Reading side-chain mutations in a nanobody against a DUF1292 protein

The target is a DUF1292 domain-containing protein from Methanobacterium, or possibly one domain of it: MDKDEFVEQISKGQENVVGVEFDENEVDVVYDVTDPDTGEYDPLVVIDTANMAHEHKINGKLLSLNFFEDGDLRCARLCLNIDILNDDDLLL

The starting binder is a nanobody (VHH) of 116 residues: QLQLVESGGGLVQAGGSLRLSCTASGSANYMGWFRQGPGKEREFVAVIDVKYSTTYYVDSVKGRFTISRDNAKNTLYLQMNSLKSEDTAVYYCAAALSPEEGFEYWGKGTRVTVSS

Folding the sequences together gives this model.
């Protein structure tokens, strides 16, 4: 799967993806995990993102998961090893 | 209808510990704790995913509070250590079936007072 195909598929499958960045054998997927009612981290979206990272960890693909603020957004950055990416990596 | 009943609240000195419990009458996919201090809005404290036991905490309680579950008893716990006066609040157990629907089920709360 080339990079443009990966970006298209992950953006269609996950409505809260706000960025995808590639660096050699790594991909960073950035998620919006903001609660629109409070402007804070949405605890349920955060935990679902952590569960997705856990699945990637079991499959040996997870490099890191970090939460951060970008202006008014609360974000999660999921960093994966792209040499072993497959269709399962696109699932929430 | 899922019912949640909290217990374990009380008066404790600063630096002390307290464990809250919440018994659920049925199943949920996510369970968590919120709190409401005097004159404040209710705020998130901690959440646990029932399937994976993944946890997430608000920054102010990280390293001091531990959320856990006993599946056999359908009971959620919040172990609170190194308590501070700012932890004084009514603590609410909450449950959710999905992130889209949010926390739909709430207990009546249990009061925690931390004295100097």
């Amino acid at each position: 799967m080339d990079k443009d195909e990966f970006v298209e598929q992950i953006s269609k499958g996950q409505e809260n993806v706000v960025g995808v960045e590639f660096d050699e054998n790594e991909v960073d997927v950035v998620y919006d995990v903001t609660d629109p009612d409070t402007g804070e981290y949405d605890p349920l979206v955060v935990i679902d993102t952590a569960n997705m990272a856990h699945e990637h960890k079991i499959n040996g693909k997870l490099l890191s998961l970090n939460f951060f603020e970008d202006g008014d957004l609360r974000c999660a950055r999921l960093c994966l090893n792209i040499d072993i990416l497959n269709d399962d990596d696109l699932l929430l | 209808q899922l019912q949640l009943v909290e217990s374990g609240g009380g008066l404790v000195q600063a630096g002390g510990s307290l464990r809250l419990s919440c018994t659920a009458s049925g199943s949920a996919n996510y369970m968590g704790w919120f709190r409401q201090g005097p004159g404040k809005e209710r705020e998130f404290v901690a959440v646990i995913d029932v399937k994976y036991s993944t946890t997430y905490y608000v920054d102010s309680v990280k390293g001091r509070f531990t959320i856990s579950r006993d599946n056999a008893k359908n009971t959620l716990y919040l172990q609170m250590n190194s308590l501070k006066s700012e932890d004084t609040a009514v603590y609410y157990c909450a449950a959710a079936l999905s992130p889209e629907e949010g926390f739909e089920y709430w207990g009546k709360g249990t009061r925690v007072t931390v004295s100097s």

The site is mostly helical. Target Tyr41, Pro43, Leu44, Val46, Ile47 and Ala50 form a largely hydrophobic patch, alongside polar Asp48, Asn51, His54 and Glu55, with Ile58 beyond them. Both chains are numbered sequentially, without an antibody numbering scheme. Nothing here has been assayed; all structures and effects on binding are a model's predictions. Each design mutates the parent sequence, meaning the best one so far.

Relative to the starting sequence, Pro99Ala/Phe103Trp strengthens the predicted association with the target. Both positions keep touching target Leu44, and Ala99 also reaches Asp48. Elsewhere, binder Lys51 gains a salt bridge to target Glu55, while binder Thr54 loses its hydrogen bond to Asn51. The larger indole may cover Leu44 better, but neither mutation is isolated. Both enter the parent sequence.

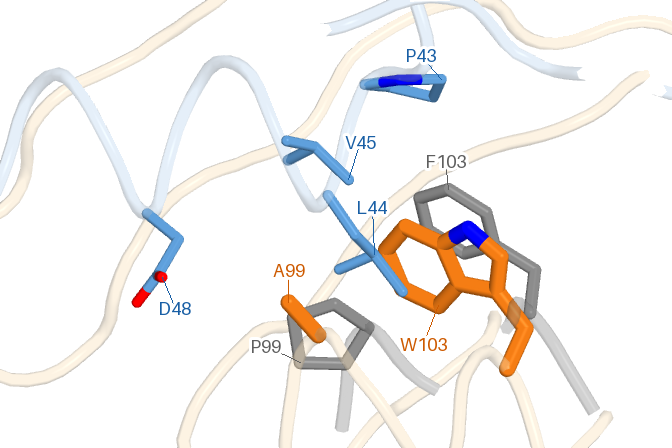
Pro99Ala/Phe103Trp, with old side chains in gray, new ones in orange, and target Pro43, Leu44, Val45 and Asp48 in blue. Each close-up shows one of several predicted models, with close polar atoms joined by dashes; the description keeps to bonds found in a majority of the models.

For Asp49Asn/Tyr52Ser, the model expects binding to fall. Binder Tyr52 lies along target Asn51, His54, Glu55 and Ile58 and hydrogen-bonds to Glu55, whereas serine only bonds to Asn51. Binder Asn49 gives up the aspartate's hydrogen bond to Asn51, and the Lys51 salt bridge disappears. Either mutation could be responsible, and neither is kept.

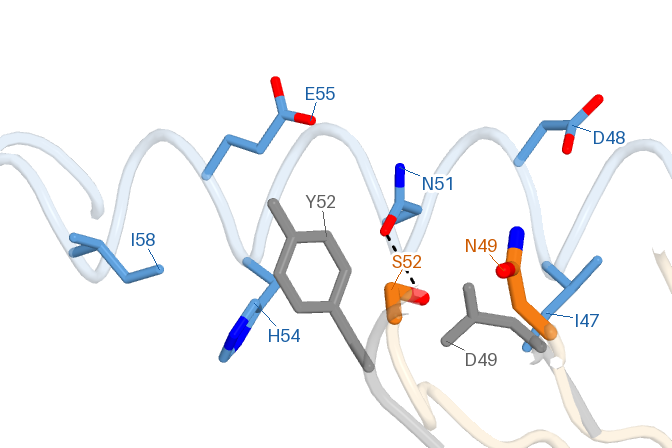
Asp49Asn/Tyr52Ser beside target Ile47, Asp48, Asn51, His54, Glu55 and Ile58.

If Leu97Phe is applied to the binder, predicted binding stays about flat. Neither side chain makes lasting contact with the target, which probably explains why the larger ring offers nothing. Leucine stays.

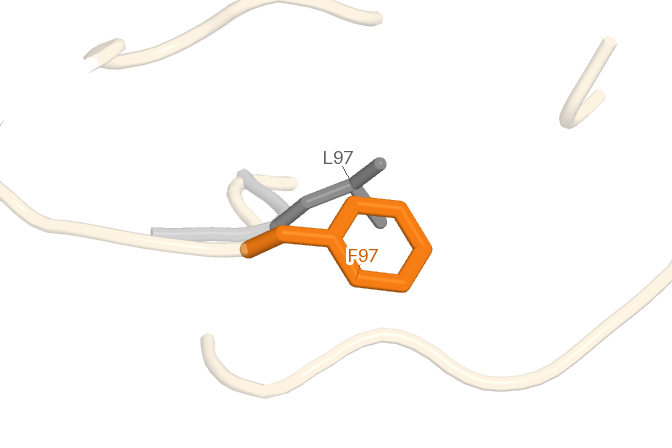
Leu97Phe, with no target residue near enough to draw.

Relative to the parent sequence, Tyr52Thr weakens the modelled association. Threonine touches and hydrogen-bonds to target Asn51 but falls short of His54, Glu55 and Ile58. The binder's Lys51 salt bridge goes, and its Asp49 sits near the like charge of target Asp48. Lost reach is the likely cost, and tyrosine stays.

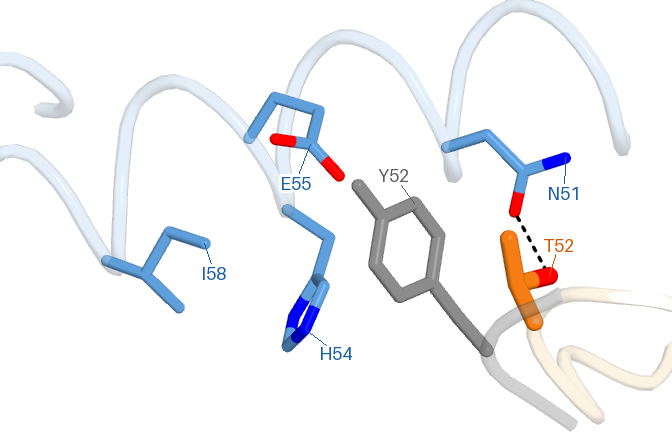
Tyr52Thr beside target Asn51, His54, Glu55 and Ile58.

For Asn29Met, the model expects binding to rise. Asparagine has no stable target contact, while methionine grazes target Asp48 and Asn51; binder Ala99 meanwhile leaves Leu44. A flexible, nonpolar chain may cover the edge of the interface, though such light contacts explain little. Met29 joins the parent sequence.

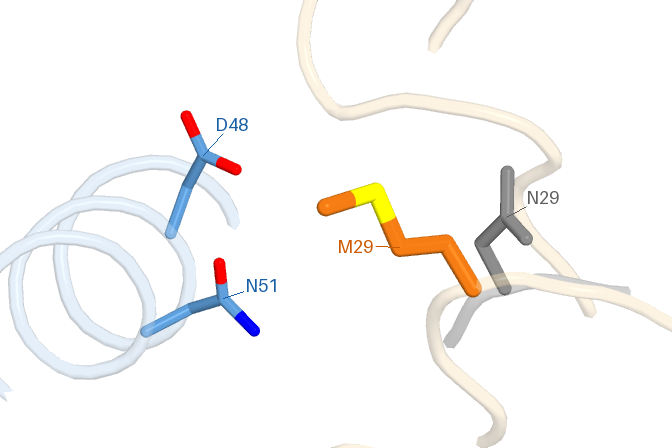
Asn29Met beside target Asp48 and Asn51.

If Trp103Tyr is applied, predicted binding goes down sharply. Both rings rest against target Leu44, so the contacts do not explain the drop. The broader, more hydrophobic indole may bury the leucine more fully than a phenol can. Tryptophan is retained.

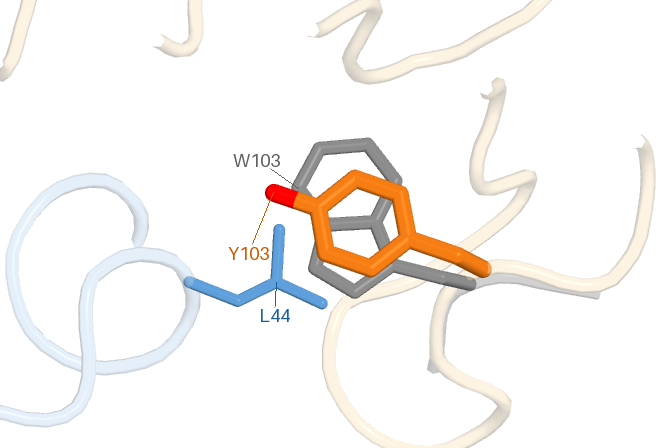
Trp103Tyr beside target Leu44.

Compared with the parent sequence, Tyr56Ser/Ser98Asn greatly weakens the predicted association. In the parent, binder Tyr56 covers target Pro43 and Val46, and Ser98 brushes Leu44. The variant cannot be placed reliably, so its contacts are unknown. Losing a ring from the hydrophobic patch is a plausible cause, but the mutations are not separated. Both are discarded.

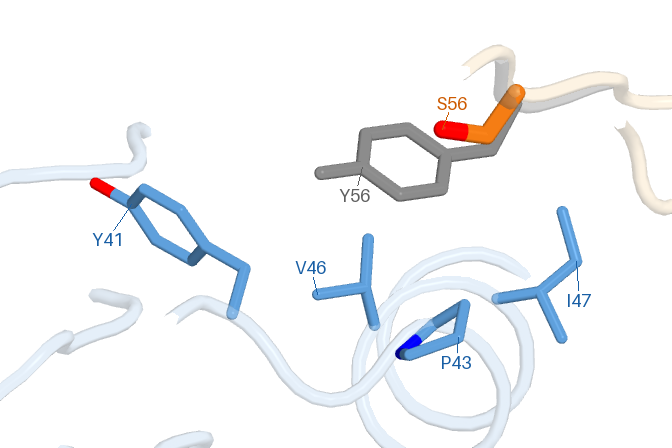
Tyr56Ser laid onto the parent's pose, beside target Tyr41, Pro43, Val46 and Ile47.

For Tyr30Arg/Lys51His, the model expects binding to fall steeply. Binder Tyr30 touches target Leu44, Ile47, Asp48 and Asn51 and hydrogen-bonds to Asp48. Arginine keeps the hydrophobic partners and forms a salt bridge with Asp48, but loses Asn51. At binder position 51, the shorter, mostly neutral histidine forfeits the salt bridge to Glu55. Either loss may count, and the parent stands.

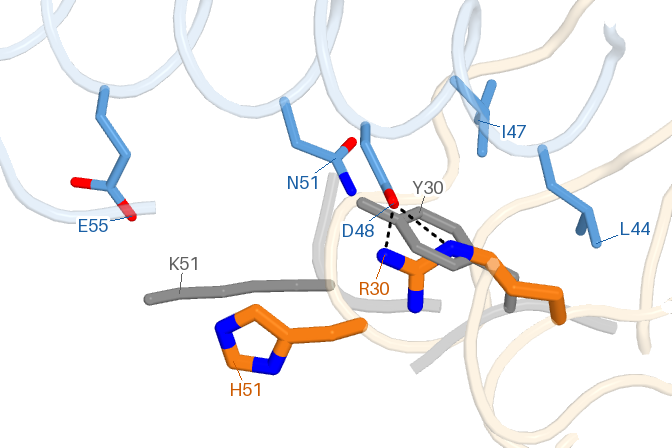
Tyr30Arg/Lys51His beside target Leu44, Ile47, Asp48, Asn51 and Glu55.

If Met29Arg is applied, computed binding drops by a wide margin. Arginine only skims target Asn51 and forms no salt bridge with nearby Asp48. Binder Tyr30 loses its packing against Asp48, Tyr52 leaves His54, and the Lys51 salt bridge breaks. The bulky charged group seems to unsettle the interface, even though binder Thr54 and Ala99 regain earlier contacts. Methionine stays.

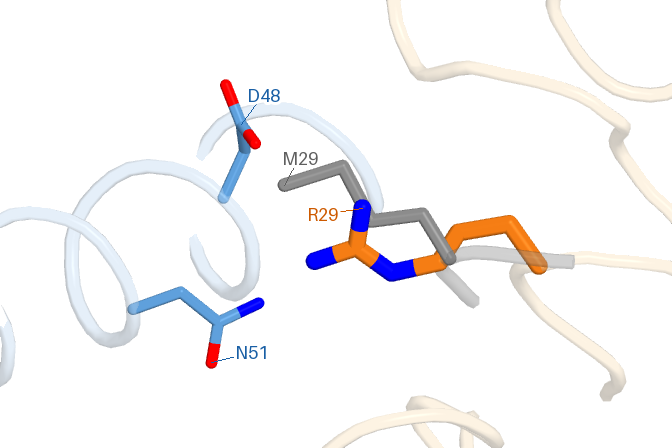
Met29Arg beside target Asp48 and Asn51.

Relative to the parent sequence, Val47Ile greatly weakens the modelled association. Binder Val47 sits against target Ile47, whereas its replacement only grazes that residue and Ala50. The pose shifts: binder Tyr30 gains a hydrogen bond to target Asn51, but Tyr52 loses its packing there and Ala96 leaves Leu44. There appears to be little room for an extra carbon, and valine stays.

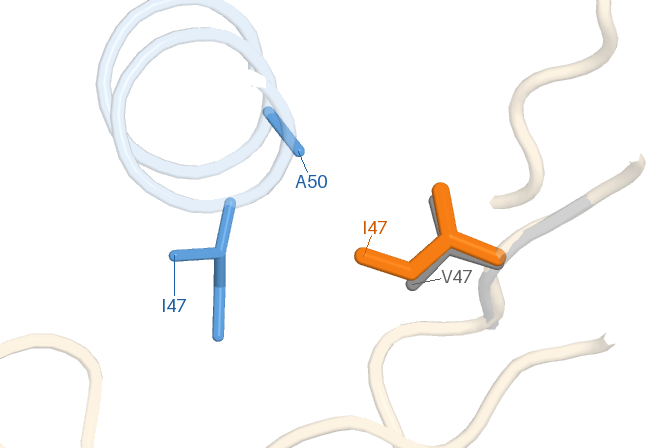
Val47Ile beside target Ile47 and Ala50, with the parent laid onto the new pose.

For Tyr30Arg alone, the model expects a large fall in binding. Arginine again pairs with target Asp48 and loses Asn51, while binder Tyr52 slips off Ile58 and Ala99 off Asp48. The mutation is therefore costly even with binder Lys51 present, suggesting that a salt bridge cannot replace the ring's fit. It is not kept.

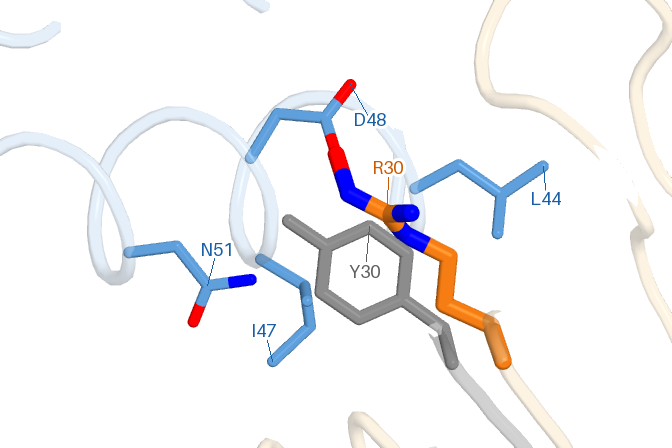
Tyr30Arg beside target Leu44, Ile47, Asp48 and Asn51.

If Ala99Tyr is applied, predicted binding goes down steeply. Alanine rests against target Asp48, and the tyrosine variant has no dependable arrangement on the target. A large ring may not fit where the compact proline and alanine do. Alanine stays.

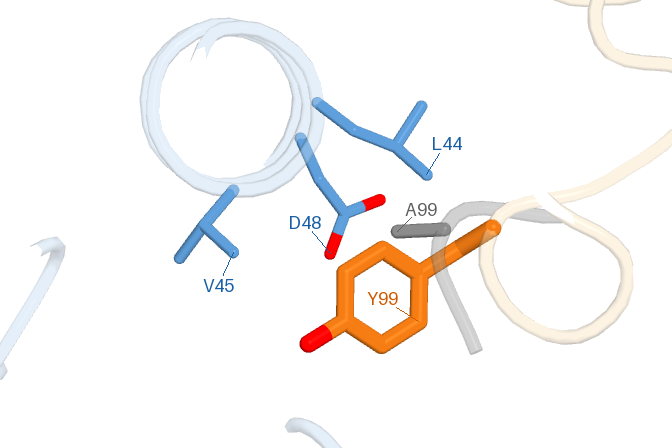
Ala99Tyr beside target Leu44, Val45 and Asp48.

Against the parent sequence, Met29Ala weakens the predicted association. The light contacts with target Asp48 and Asn51 vanish, although binder Ala99 regains Leu44. Together with asparagine and arginine, this suggests that the position suits length without charge. Methionine is retained.

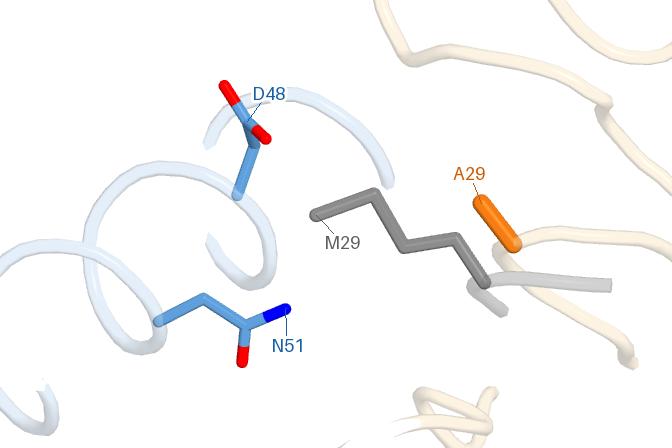
Met29Ala beside target Asp48 and Asn51.

For Tyr30Val/Ser98Arg, the model expects binding to fall sharply. Valine keeps only target Leu44 and has no hydroxyl to offer Asp48, while Arg98 loses the serine's faint touch on Leu44. Binder Tyr52 also leaves Ile58, and Ala99 leaves Asp48. The smaller residue at 30 is a plausible cause, but neither mutation is tested alone. Neither is carried forward.

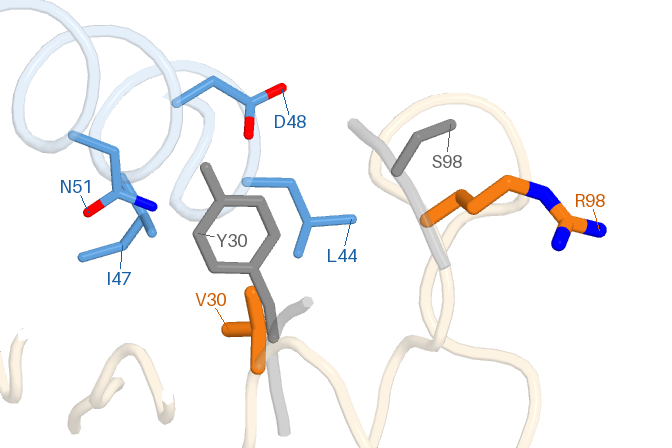
Tyr30Val/Ser98Arg beside target Leu44, Ile47, Asp48 and Asn51.

If Tyr52Asn is applied, computed binding drops far below the parent's. The variant cannot be placed on the target with confidence. Asparagine can form hydrogen bonds, but probably lacks the length and flat surface with which tyrosine covers target Asn51, His54, Glu55 and Ile58. It is not kept.

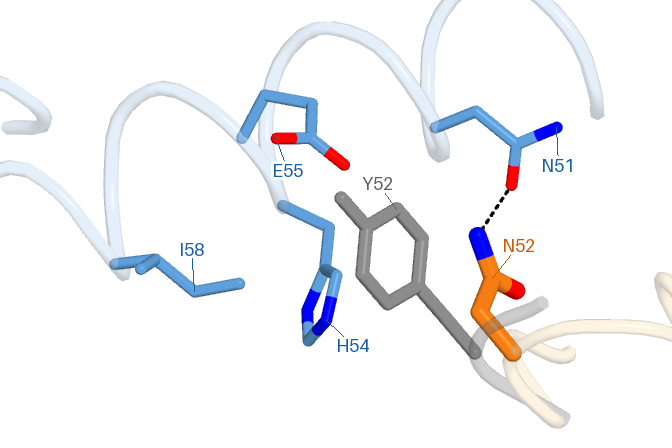
Tyr52Asn beside target Asn51, His54, Glu55 and Ile58.

Relative to the parent sequence, Tyr30Ser greatly weakens the predicted association. The nanobody adopts a different pose, in which serine hydrogen-bonds to the backbone of target Phe67, outside the original site. This suggests that the tyrosine's span from target Leu44 to Asn51 helps position the whole binder. Tyrosine stays.

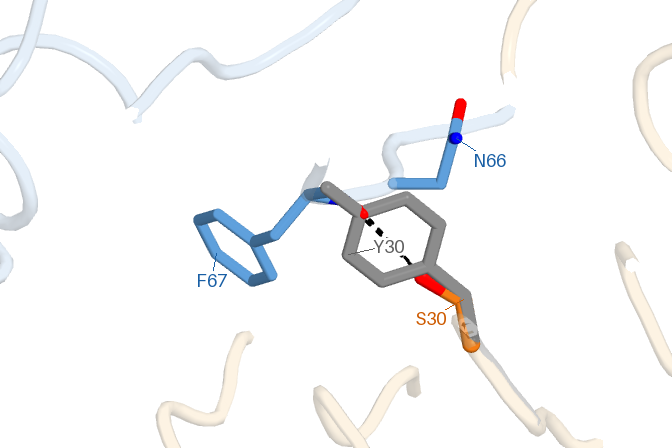
Tyr30Ser beside target Asn66 and Phe67, with the parent laid onto the new pose.

For Tyr52Ser alone, the model expects binding to fall steeply. No reliable pose emerges once the ring and its hydrogen bond to target Glu55 are gone. Serine is thus costly without Asp49Asn, and like threonine and asparagine it appears too short to lie along the helix. Tyrosine stays.

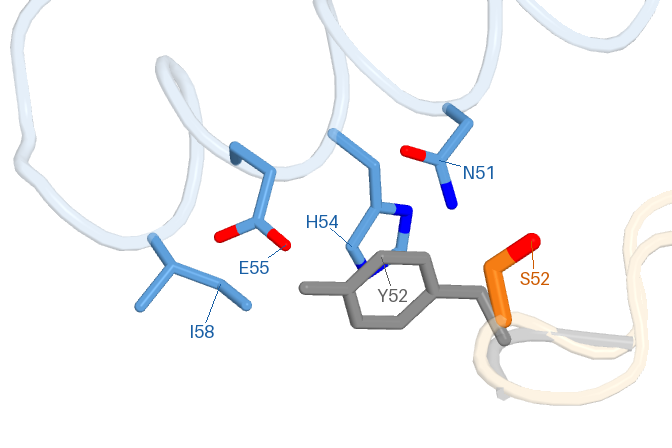
Tyr52Ser laid onto the parent's pose, beside target Asn51, His54, Glu55 and Ile58.

If Thr54Asn is applied to the binder, predicted binding goes up. Threonine leans on target Ile47, whereas asparagine meets Ala50 and hydrogen-bonds to target His54. The longer amide side chain probably reaches a polar partner that the hydroxyl cannot. Asn54 is kept.

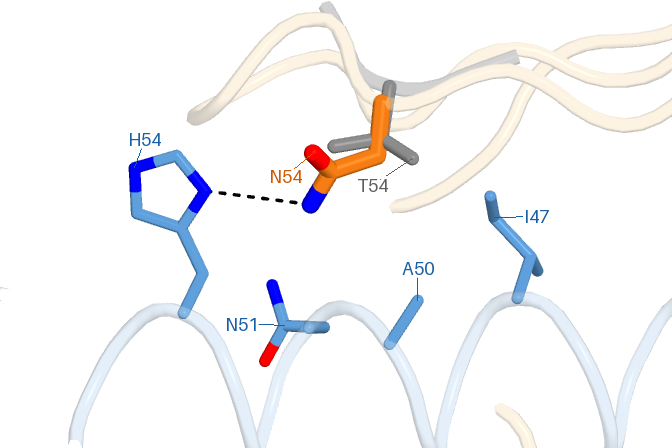
Thr54Asn beside target Ile47, Ala50, Asn51 and His54.

The best design overall carries Asn29Met/Thr54Asn/Pro99Ala/Phe103Trp. Its interface is modelled with confidence, and it is predicted to bind far better than the start.

Its sequence is: QLQLVESGGGLVQAGGSLRLSCTASGSAMYMGWFRQGPGKEREFVAVIDVKYSNTYYVDSVKGRFTISRDNAKNTLYLQMNSLKSEDTAVYYCAAALSAEEGWEYWGKGTRVTVSS

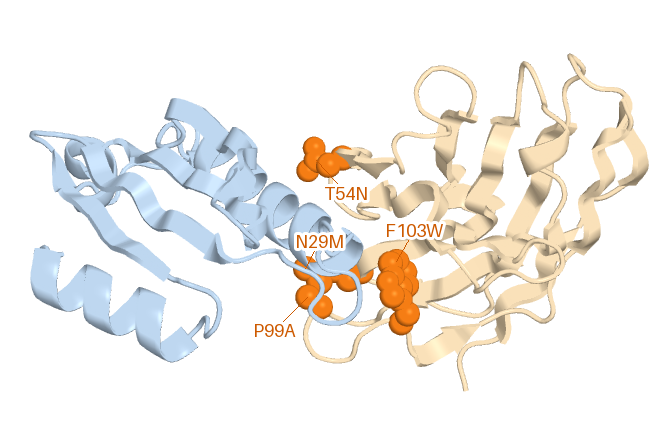
The final complex, with the target in pale blue, the binder in pale orange and the mutated side chains as orange spheres.

The predictions favor a binder that lays aromatic side chains along this helical surface. Binder Tyr30 joins packing against target Leu44 and Ile47 to a hydrogen bond with Asp48, Tyr52 stretches from target Asn51 to Ile58 and bonds to Glu55, and Trp103 covers target Leu44. Binder Tyr56, over Pro43 and Val46, probably matters too, though it is only changed as part of a pair.

Around these rings, the favored binder residues are a compact Val47 and Ala99, a long, uncharged Met29, and an amide at position 54 that reaches target His54. Binder Asp49 and Lys51 supply polar partners for target Asn51 and Glu55, although neither is varied alone. The predictions argue against shortening the tyrosines at 30 and 52, replacing Trp103 with tyrosine, adding bulk at 47 or 99, and placing arginine at 29 or 30 merely because the target has an acidic residue nearby.